Student: The target is a PadR-domain transcription regulator from the Microgenomates group, possibly just one domain of the protein. Its sequence is: MRENTSHIIVENYYEPCILFLLSKKASYGYKLKKDLKIKLICEVNIGNLYRCLAKLHRGGYVTKYHEESAEGPERVMYRTTAEGLKLLQMWIHQLQREKKVVSKLIKQYTNALGV

The starting design is a 69-residue minibinder: MTEKEARKELAKEMKKILKELGGDPDFTDKFAERVASGGDSASDYLFDLRVFSIIVNYLIEQKEKKKKQ

The predicted pose of the binder on its target:
């Protein structure tokens, strides 16, 4: 049995992680899934990843394009747009506010228990 | 009212709210365009609402910072 008790992944935050990585370099589905796990400890199944990419693309927050390969099928590449970068910035501000609330609750609870 | 007309009215109201909150005009216009042409599923609708909430919360935070200066 393997449990990852050191890291908790909240599904509602896949979008900012995706926007961030795709702002640094264009990528494709399986590579993005791997990089999300390795670089941000953000584990997402491939189905959820594609659903999230589809919604981000419809909203204009990522672009997609086909990259041809002489040796295999073409890849669908994604990249964060300028609008996606603006949304990411606003999302980061939301996360910073949430971090403050969570930190205060944990501190007050810990102090109340004398630990 | 058709579903397409309802999406356009929603986009119009969201745009109005974001402008009243001091949202960037270019970003706000583009957001409204995407909502007006958005998908028909409940999932697409909920996604647009979630993005709207992120933008609104950001703009409210910026207004609160200005008041404390």
């Amino acid at each position: 049995m393997r449990e990852n008790t050191s890291h908790i992944i909240v599904e509602n935050y896949y979008e900012p992680c995706i926007l961030f990585l795709l702002s640094k370099k264009a990528s494709y589905g399986y590579k993005l899934k791997k990089d999300l796990k390795i670089k941000l400890i953000c584990e997402v199944n491939i189905g959820n990843l594609y659903r999230c990419l589809a919604k981000l693309h419809r909203g204009g927050y990522v672009t997609k394009y086909h990259e041809e390969s002489a040796e295999g099928p073409e890849r669908v590449m994604y990249r964060t747009t300028a609008e996606g970068l603006k949304l990411l910035q606003m999302w980061i501000h939301q996360l910073q506010r949430e971090k403050k609330v969570v930190s205060k609750l944990i501190k007050q609870y810990t102090n109340a228990l004398g630990v | 009212m058709t579903e397409k007309e309802a999406r356009k009215e929603l986009a119009k109201e969201m745009k109005k709210i974001l402008k009243e909150l001091g949202g960037d005009p270019d970003f706000t216009d583009k957001f409204a365009e995407r909502v007006a042409s958005g998908g028909d599923s409940a999932s697409d609708y909920l996604f647009d609402l979630r993005v709207f909430s992120i933008i609104v919360n950001y703009l409210i935070e910026q207004k609160e910072k200005k008041k404390k200066q």

What is the site like?

Tutor: It is mostly helical. The target's Tyr61, Leu87, Met90 and Trp91 form a hydrophobic patch, bordered by charged residues such as Glu15, Lys55, Arg58 and Glu83. All the structures and binding effects we discuss are computed, not measured in a laboratory. Each step is compared with the parent sequence, the best design up to that point.

Student: The first step puts leucine in place of the binder's Arg34 and histidine in place of Asn57. The arginine hydrogen-bonds to the backbone of the target's Arg58 and touches Gly59, while the asparagine hydrogen-bonds to the target's Gln94. Would the binder bind better or worse?

Tutor: Far worse, by prediction. The variant cannot be placed reliably on the target, so its contacts are unknown. Losing either hydrogen bond might contribute.

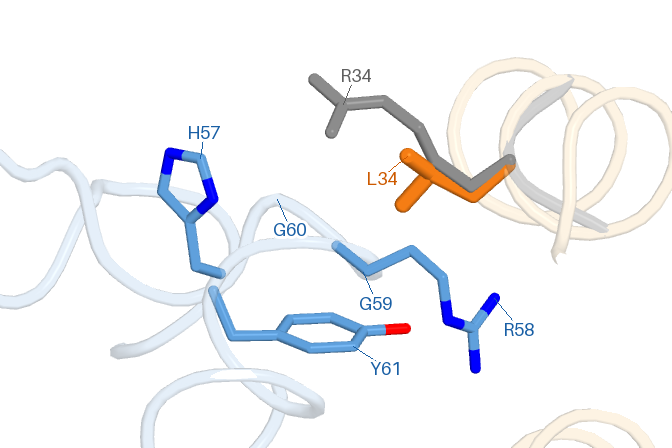
Leucine in place of Arg34, overlaid on the parent's pose near the target's Arg58 and Gly59, with the old side chain gray, the new one orange and target residues blue. In every panel, a dashed line is a polar contact in that particular model; the text goes by what most predictions agree on, which may be fewer bonds.

Student: Next come tyrosine in place of Phe47, which lies against the target's Lys55, Leu56 and Tyr61, and threonine in place of Ile55, which rests on the target's Met90. Is this a stronger binder than the parent sequence, or a weaker one?

Tutor: A much weaker one is predicted, with no dependable pose. Small, polar threonine may cover the methionine poorly, but this step cannot separate the two changes.

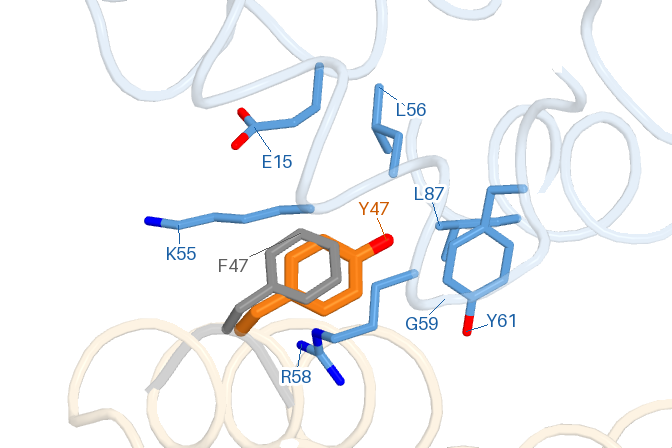
Tyrosine in place of Phe47, overlaid on the parent's pose near the target's Glu15, Lys55 and Tyr61.

Student: Now take tyrosine in place of Asp24 and asparagine in place of Phe31. The originals only graze the target's Lys86 and Tyr61, respectively. How should this variant rank?

Tutor: Far below the parent sequence in predicted binding, and its placement is uncertain. Such faint contacts hardly explain that. Phe31 perhaps supports the binder's own fold.

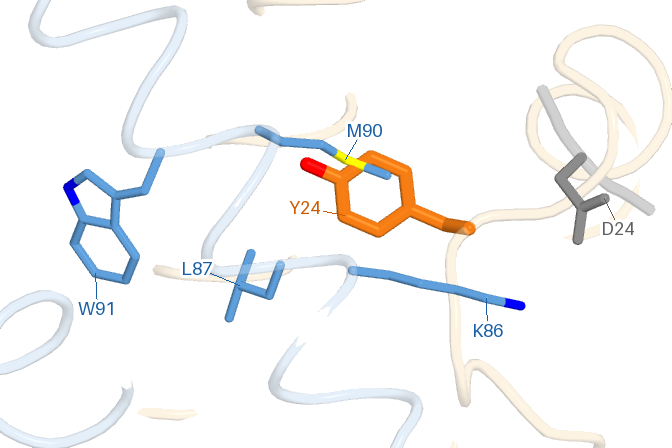
Tyrosine in place of Asp24, overlaid on the parent's pose near the target's Lys86 and Met90.

Student: Suppose tryptophan goes in place of Arg7, which sits near the target's similarly positive Arg58, and lysine in place of Glu61, which brushes the target's His93 and Arg97. Is it true that binding would be unaffected?

Tutor: No, it is expected to drop sharply, and no clear pose emerges. Removing one possible repulsion may simply introduce another, between the new lysine and the target's Arg97.

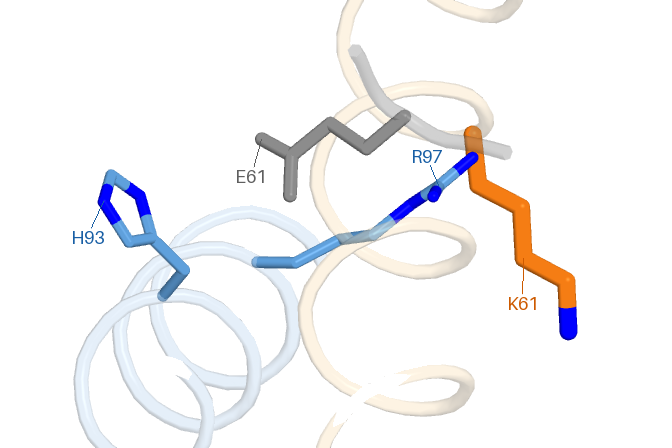
Lysine in place of Glu61, overlaid on the parent's pose near the target's His93 and Arg97.

Student: What's the verdict on tyrosine in place of Phe47 together with leucine in place of Ile54? Both sit on the binder's third helix, the phenylalanine against the target's Lys55, Leu56 and Tyr61, the isoleucine against its Met90, Trp91 and Gln94.

Tutor: Favourable: predicted binding improves, and both changes enter the parent sequence. Tyr47 hydrogen-bonds to the target's Glu15 and still touches Lys55. Leu54 keeps the isoleucine's partners and adds the target's Leu87. The hydroxyl and the differently branched side chain plausibly fit better, although the binder's Val51 loosens from Leu87 and its Asn57 loses the bond to Gln94. Tyrosine's acceptance here also casts suspicion on the earlier threonine at 55.

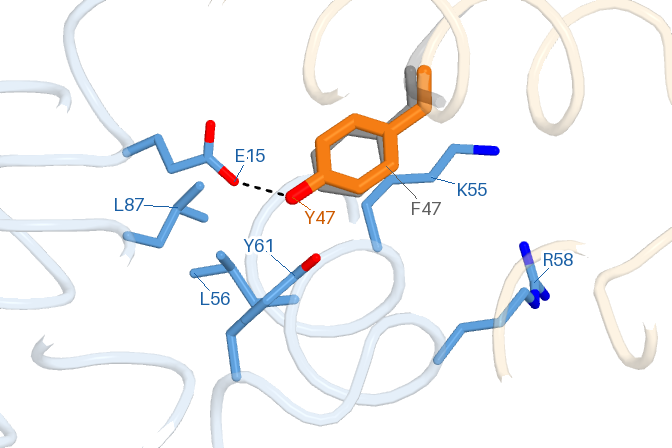
Tyrosine in place of Phe47, beside the target's Glu15, Lys55 and Tyr61.

Student: Would binding be better or worse with alanine in place of that Leu54 on the hydrophobic patch, and isoleucine in place of Glu61, now salt-bridged to the target's Arg97?

Tutor: Much worse, the prediction says, with no trustworthy pose. Alanine is probably too short to cover the patch, and isoleucine cannot form a salt bridge.

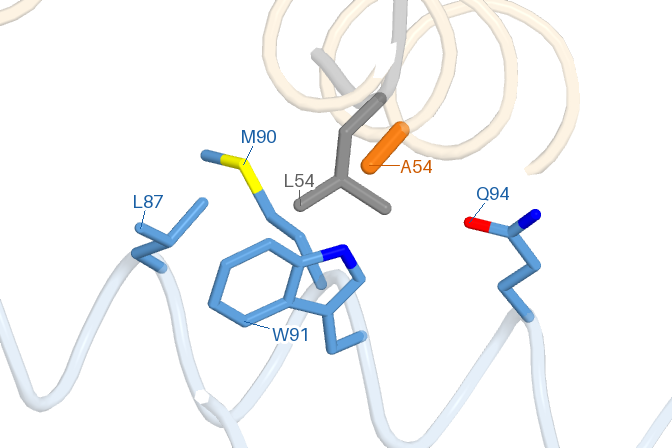
Alanine in place of Leu54, beside the target's Leu87, Met90, Trp91 and Gln94.

Student: Consider valine in place of Tyr47 and alanine in place of Arg50. The originals hydrogen-bond to the target's Glu15 and Asn12, respectively. Which describes the variant, stronger or weaker?

Tutor: Far weaker, as computed, and its contacts are unresolved. Neither new side chain can hydrogen-bond or reach as far, which likely leaves this polar edge unengaged.

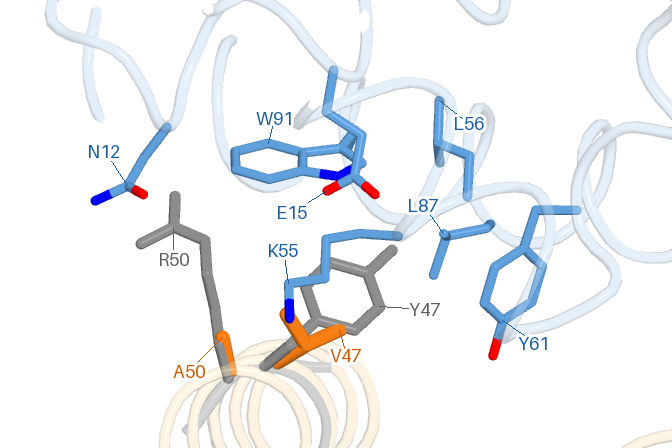
Valine in place of Tyr47 and alanine in place of Arg50, overlaid on the parent's pose near the target's Asn12, Glu15 and Lys55.

Student: How would you rank phenylalanine in place of both Tyr47, the partner of the target's Glu15, and Ile55, which leans on the target's Met90?

Tutor: Well below the parent sequence, with a large predicted loss and no settled pose. Position 47 gives up its hydroxyl, but the starting design docks with phenylalanine there, so crowding by the ring at 55 is a reasonable suspect.

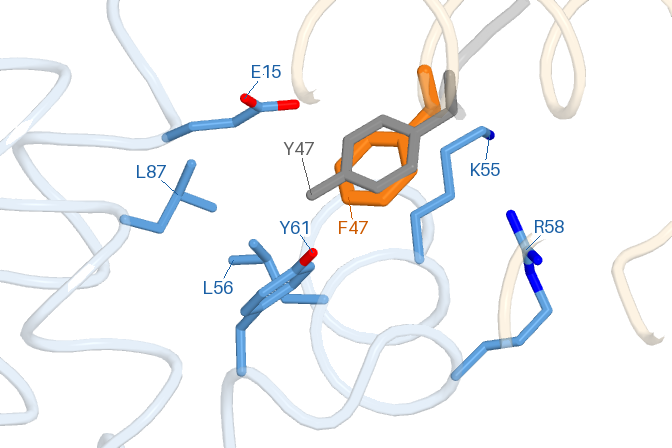
Phenylalanine in place of Tyr47, beside the target's Glu15, Lys55 and Tyr61.

Student: Next are phenylalanine in place of Arg34, now bonded to the backbone of the target's Gly59, and asparagine in place of Asp44, salt-bridged to the target's Lys55 and Arg58. Would that leave binding unaffected?

Tutor: No, modelled binding drops. Phe34 lies against the target's Gly59 and Gly60, with a backbone hydrogen bond to Arg58. Asn44 touches that same arginine, but both salt bridges are gone. Losing the negative charge seems the likelier cost.

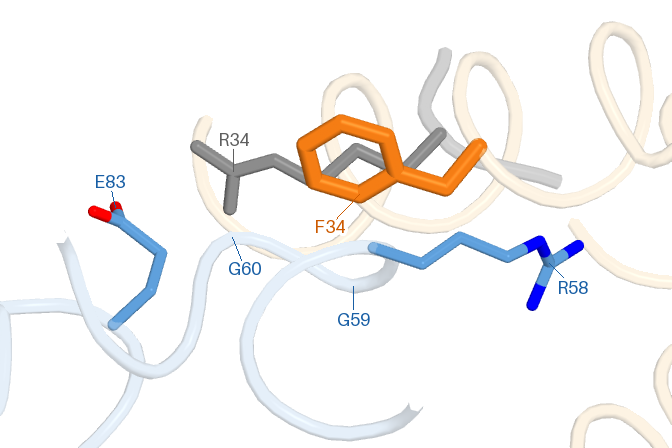
Phenylalanine in place of Arg34, beside the target's Arg58, Gly59 and Gly60.

Student: What's the verdict on isoleucine in place of Phe31, which skims the target's Tyr61, and arginine in place of Tyr58, which covers the target's Met90 and His93?

Tutor: Unfavourable, with far weaker predicted binding and no reliable placement. Two aromatic rings disappear together, and a flexible, charged side chain may be a poor cover for the methionine.

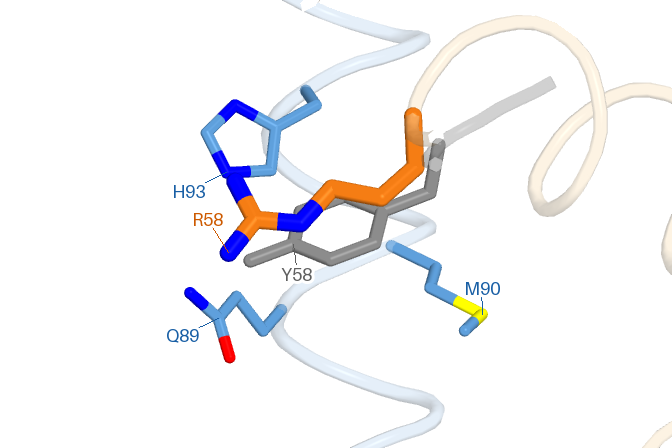
Arginine in place of the binder's Tyr58, beside the target's Gln89, Met90 and His93.

Student: Take methionine in place of Tyr47, which engages the target's Glu15 and Lys55, and leucine in place of Lys65, which scarcely reaches the target's His93. Better or worse?

Tutor: Far worse, by prediction, and the pose is uncertain. Methionine offers neither ring nor hydroxyl, which probably matters more than the peripheral lysine does.

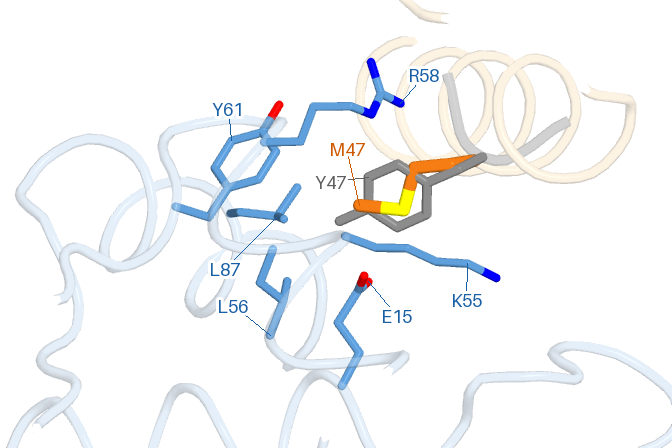
Methionine in place of Tyr47, beside the target's Glu15, Lys55 and Tyr61.

Student: Now aspartate goes in place of Ser43, which hydrogen-bonds to the target's Lys55, and phenylalanine in place of Leu54 on the hydrophobic patch. A stronger binder or a weaker one?

Tutor: A much weaker one is expected, with no convincing docked arrangement. Aspartate near a lysine looks reasonable, so the ring may be too bulky for the patch, though either change could be responsible.

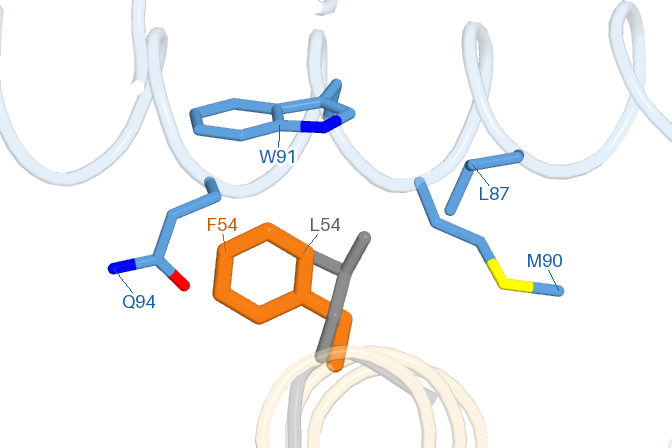
Phenylalanine in place of Leu54, beside the target's Leu87, Met90, Trp91 and Gln94.

Student: How should asparagine in place of Arg34 and alanine in place of Gly38 rank? The arginine bonds to the backbone of the target's Gly59, while the glycine, in a loop, has no steady target contact.

Tutor: Above the parent sequence in predicted binding, so both are carried forward. Asn34 keeps the backbone bond, and Ala38 rests against the target's Arg58. The added methyl group may help, as may removing a positive charge near that arginine.

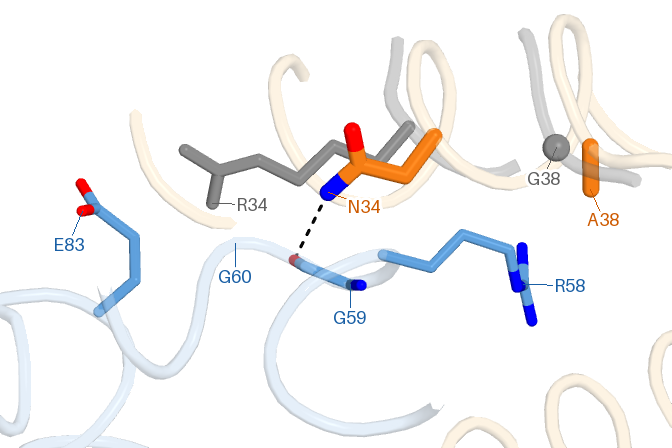
Asparagine in place of Arg34 and alanine in place of Gly38, beside the target's Arg58 and Gly59.

Student: Is it true that glycine in place of Ser43 and histidine in place of Tyr47 would leave binding unaffected? The originals hydrogen-bond to the target's Lys55 and Glu15, respectively.

Tutor: No, computed binding falls steeply. His47 still bonds to Glu15, but Gly43 hardly reaches Lys55. The binder shifts, and its Asn34, Ala38 and Leu54 lose interactions with the target's Gly59, Arg58 and Leu87, respectively. A bond to the glutamate apparently cannot hold the pose alone, and glycine may also loosen the helix.

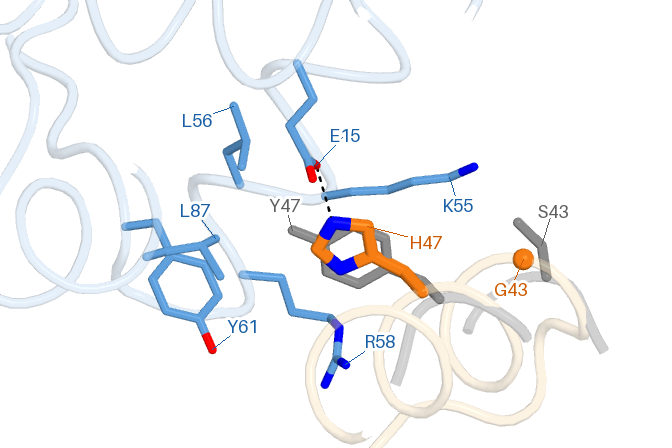
Histidine in place of Tyr47 and glycine in place of Ser43, beside the target's Glu15 and Lys55.

Student: What's the verdict on threonine in place of both Ile17 and Val51? The isoleucine, in the first helix, has no lasting target contact, and the valine only grazes the target's Tyr61 and Leu87.

Tutor: Favourable: binding is predicted to improve, and both join the parent sequence. The threonines' own contacts are unchanged and don't explain it. Elsewhere, Arg50 gains a salt bridge to the target's Glu15, Asn34 moves from the target's Gly59 to Arg58, and Ala38 loses its contact. A subtle resettling may be responsible.

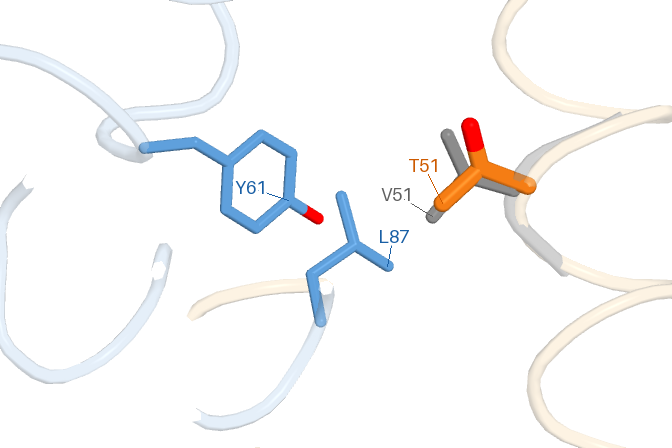
Threonine in place of Val51, beside the target's Tyr61 and Leu87.

Student: Would binding be better or worse with tryptophan in place of Phe31 and glutamate in place of Tyr58? The phenylalanine brushes the target's Tyr61, and the tyrosine covers its Met90 and His93 and now hydrogen-bonds to its Gln89.

Tutor: Far worse, as modelled. Trp31 adds no contact, and Glu58 stays against Met90 and bonds to His93 but loses Gln89. The binder's Asn57 regains the target's Gln94, yet Asp24 loses a salt bridge to the target's Lys86, and Phe27 comes away from that lysine and Tyr61. Either change may unsettle the neighbouring packing.

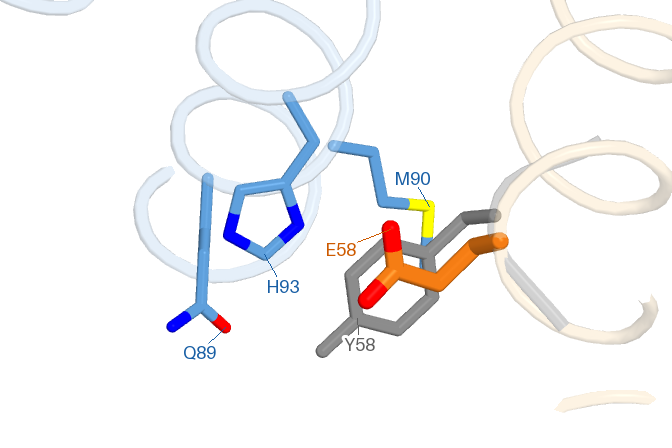
Glutamate in place of Tyr58, beside the target's Gln89, Met90 and His93.

Student: Which design is best overall?

Tutor: The one carrying Thr17, Asn34, Ala38, Tyr47, Thr51 and Leu54. It is predicted to bind far better than the start, with a confidently modelled interface: MTEKEARKELAKEMKKTLKELGGDPDFTDKFAENVASAGDSASDYLYDLRTFSLIVNYLIEQKEKKKKQ

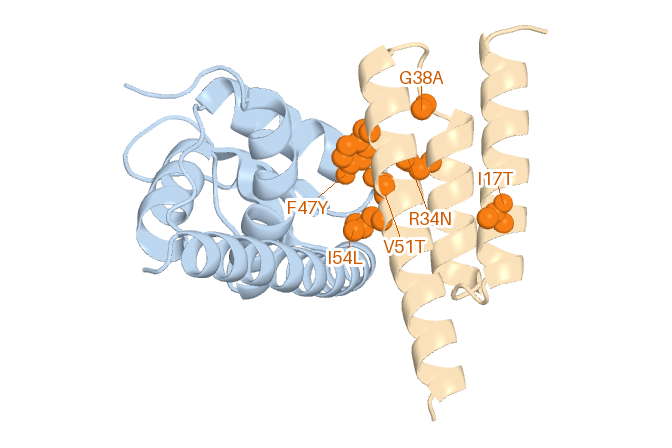
The final complex, with the target pale blue, the binder pale orange and side chains that differ from the start as orange spheres.

Student: So what does this target want from a binder?

Tutor: The changes come in pairs, so individual preferences are inferences. The predictions favour a third helix with leucine at 54 on the target's hydrophobic patch, Ile55 and Tyr58 over its Met90, and tyrosine at 47 bonding to its Glu15. The binder's Phe27 adds cover from the second helix, and the compact Asn34 and Ala38 are favoured together.

Around that core they favour complementary polar groups: Ser43, Asp44 and Asp48 facing the target's Lys55 and Arg58, Arg50 facing its Glu15, Lys30 its Glu83, Asp24 its Lys86 and Glu61 its Arg97. They argue against much smaller or bulkier side chains at binder positions 54 and 55, neutralising Asp44, and replacing Phe31, Ser43, Tyr47, Tyr58 or Glu61.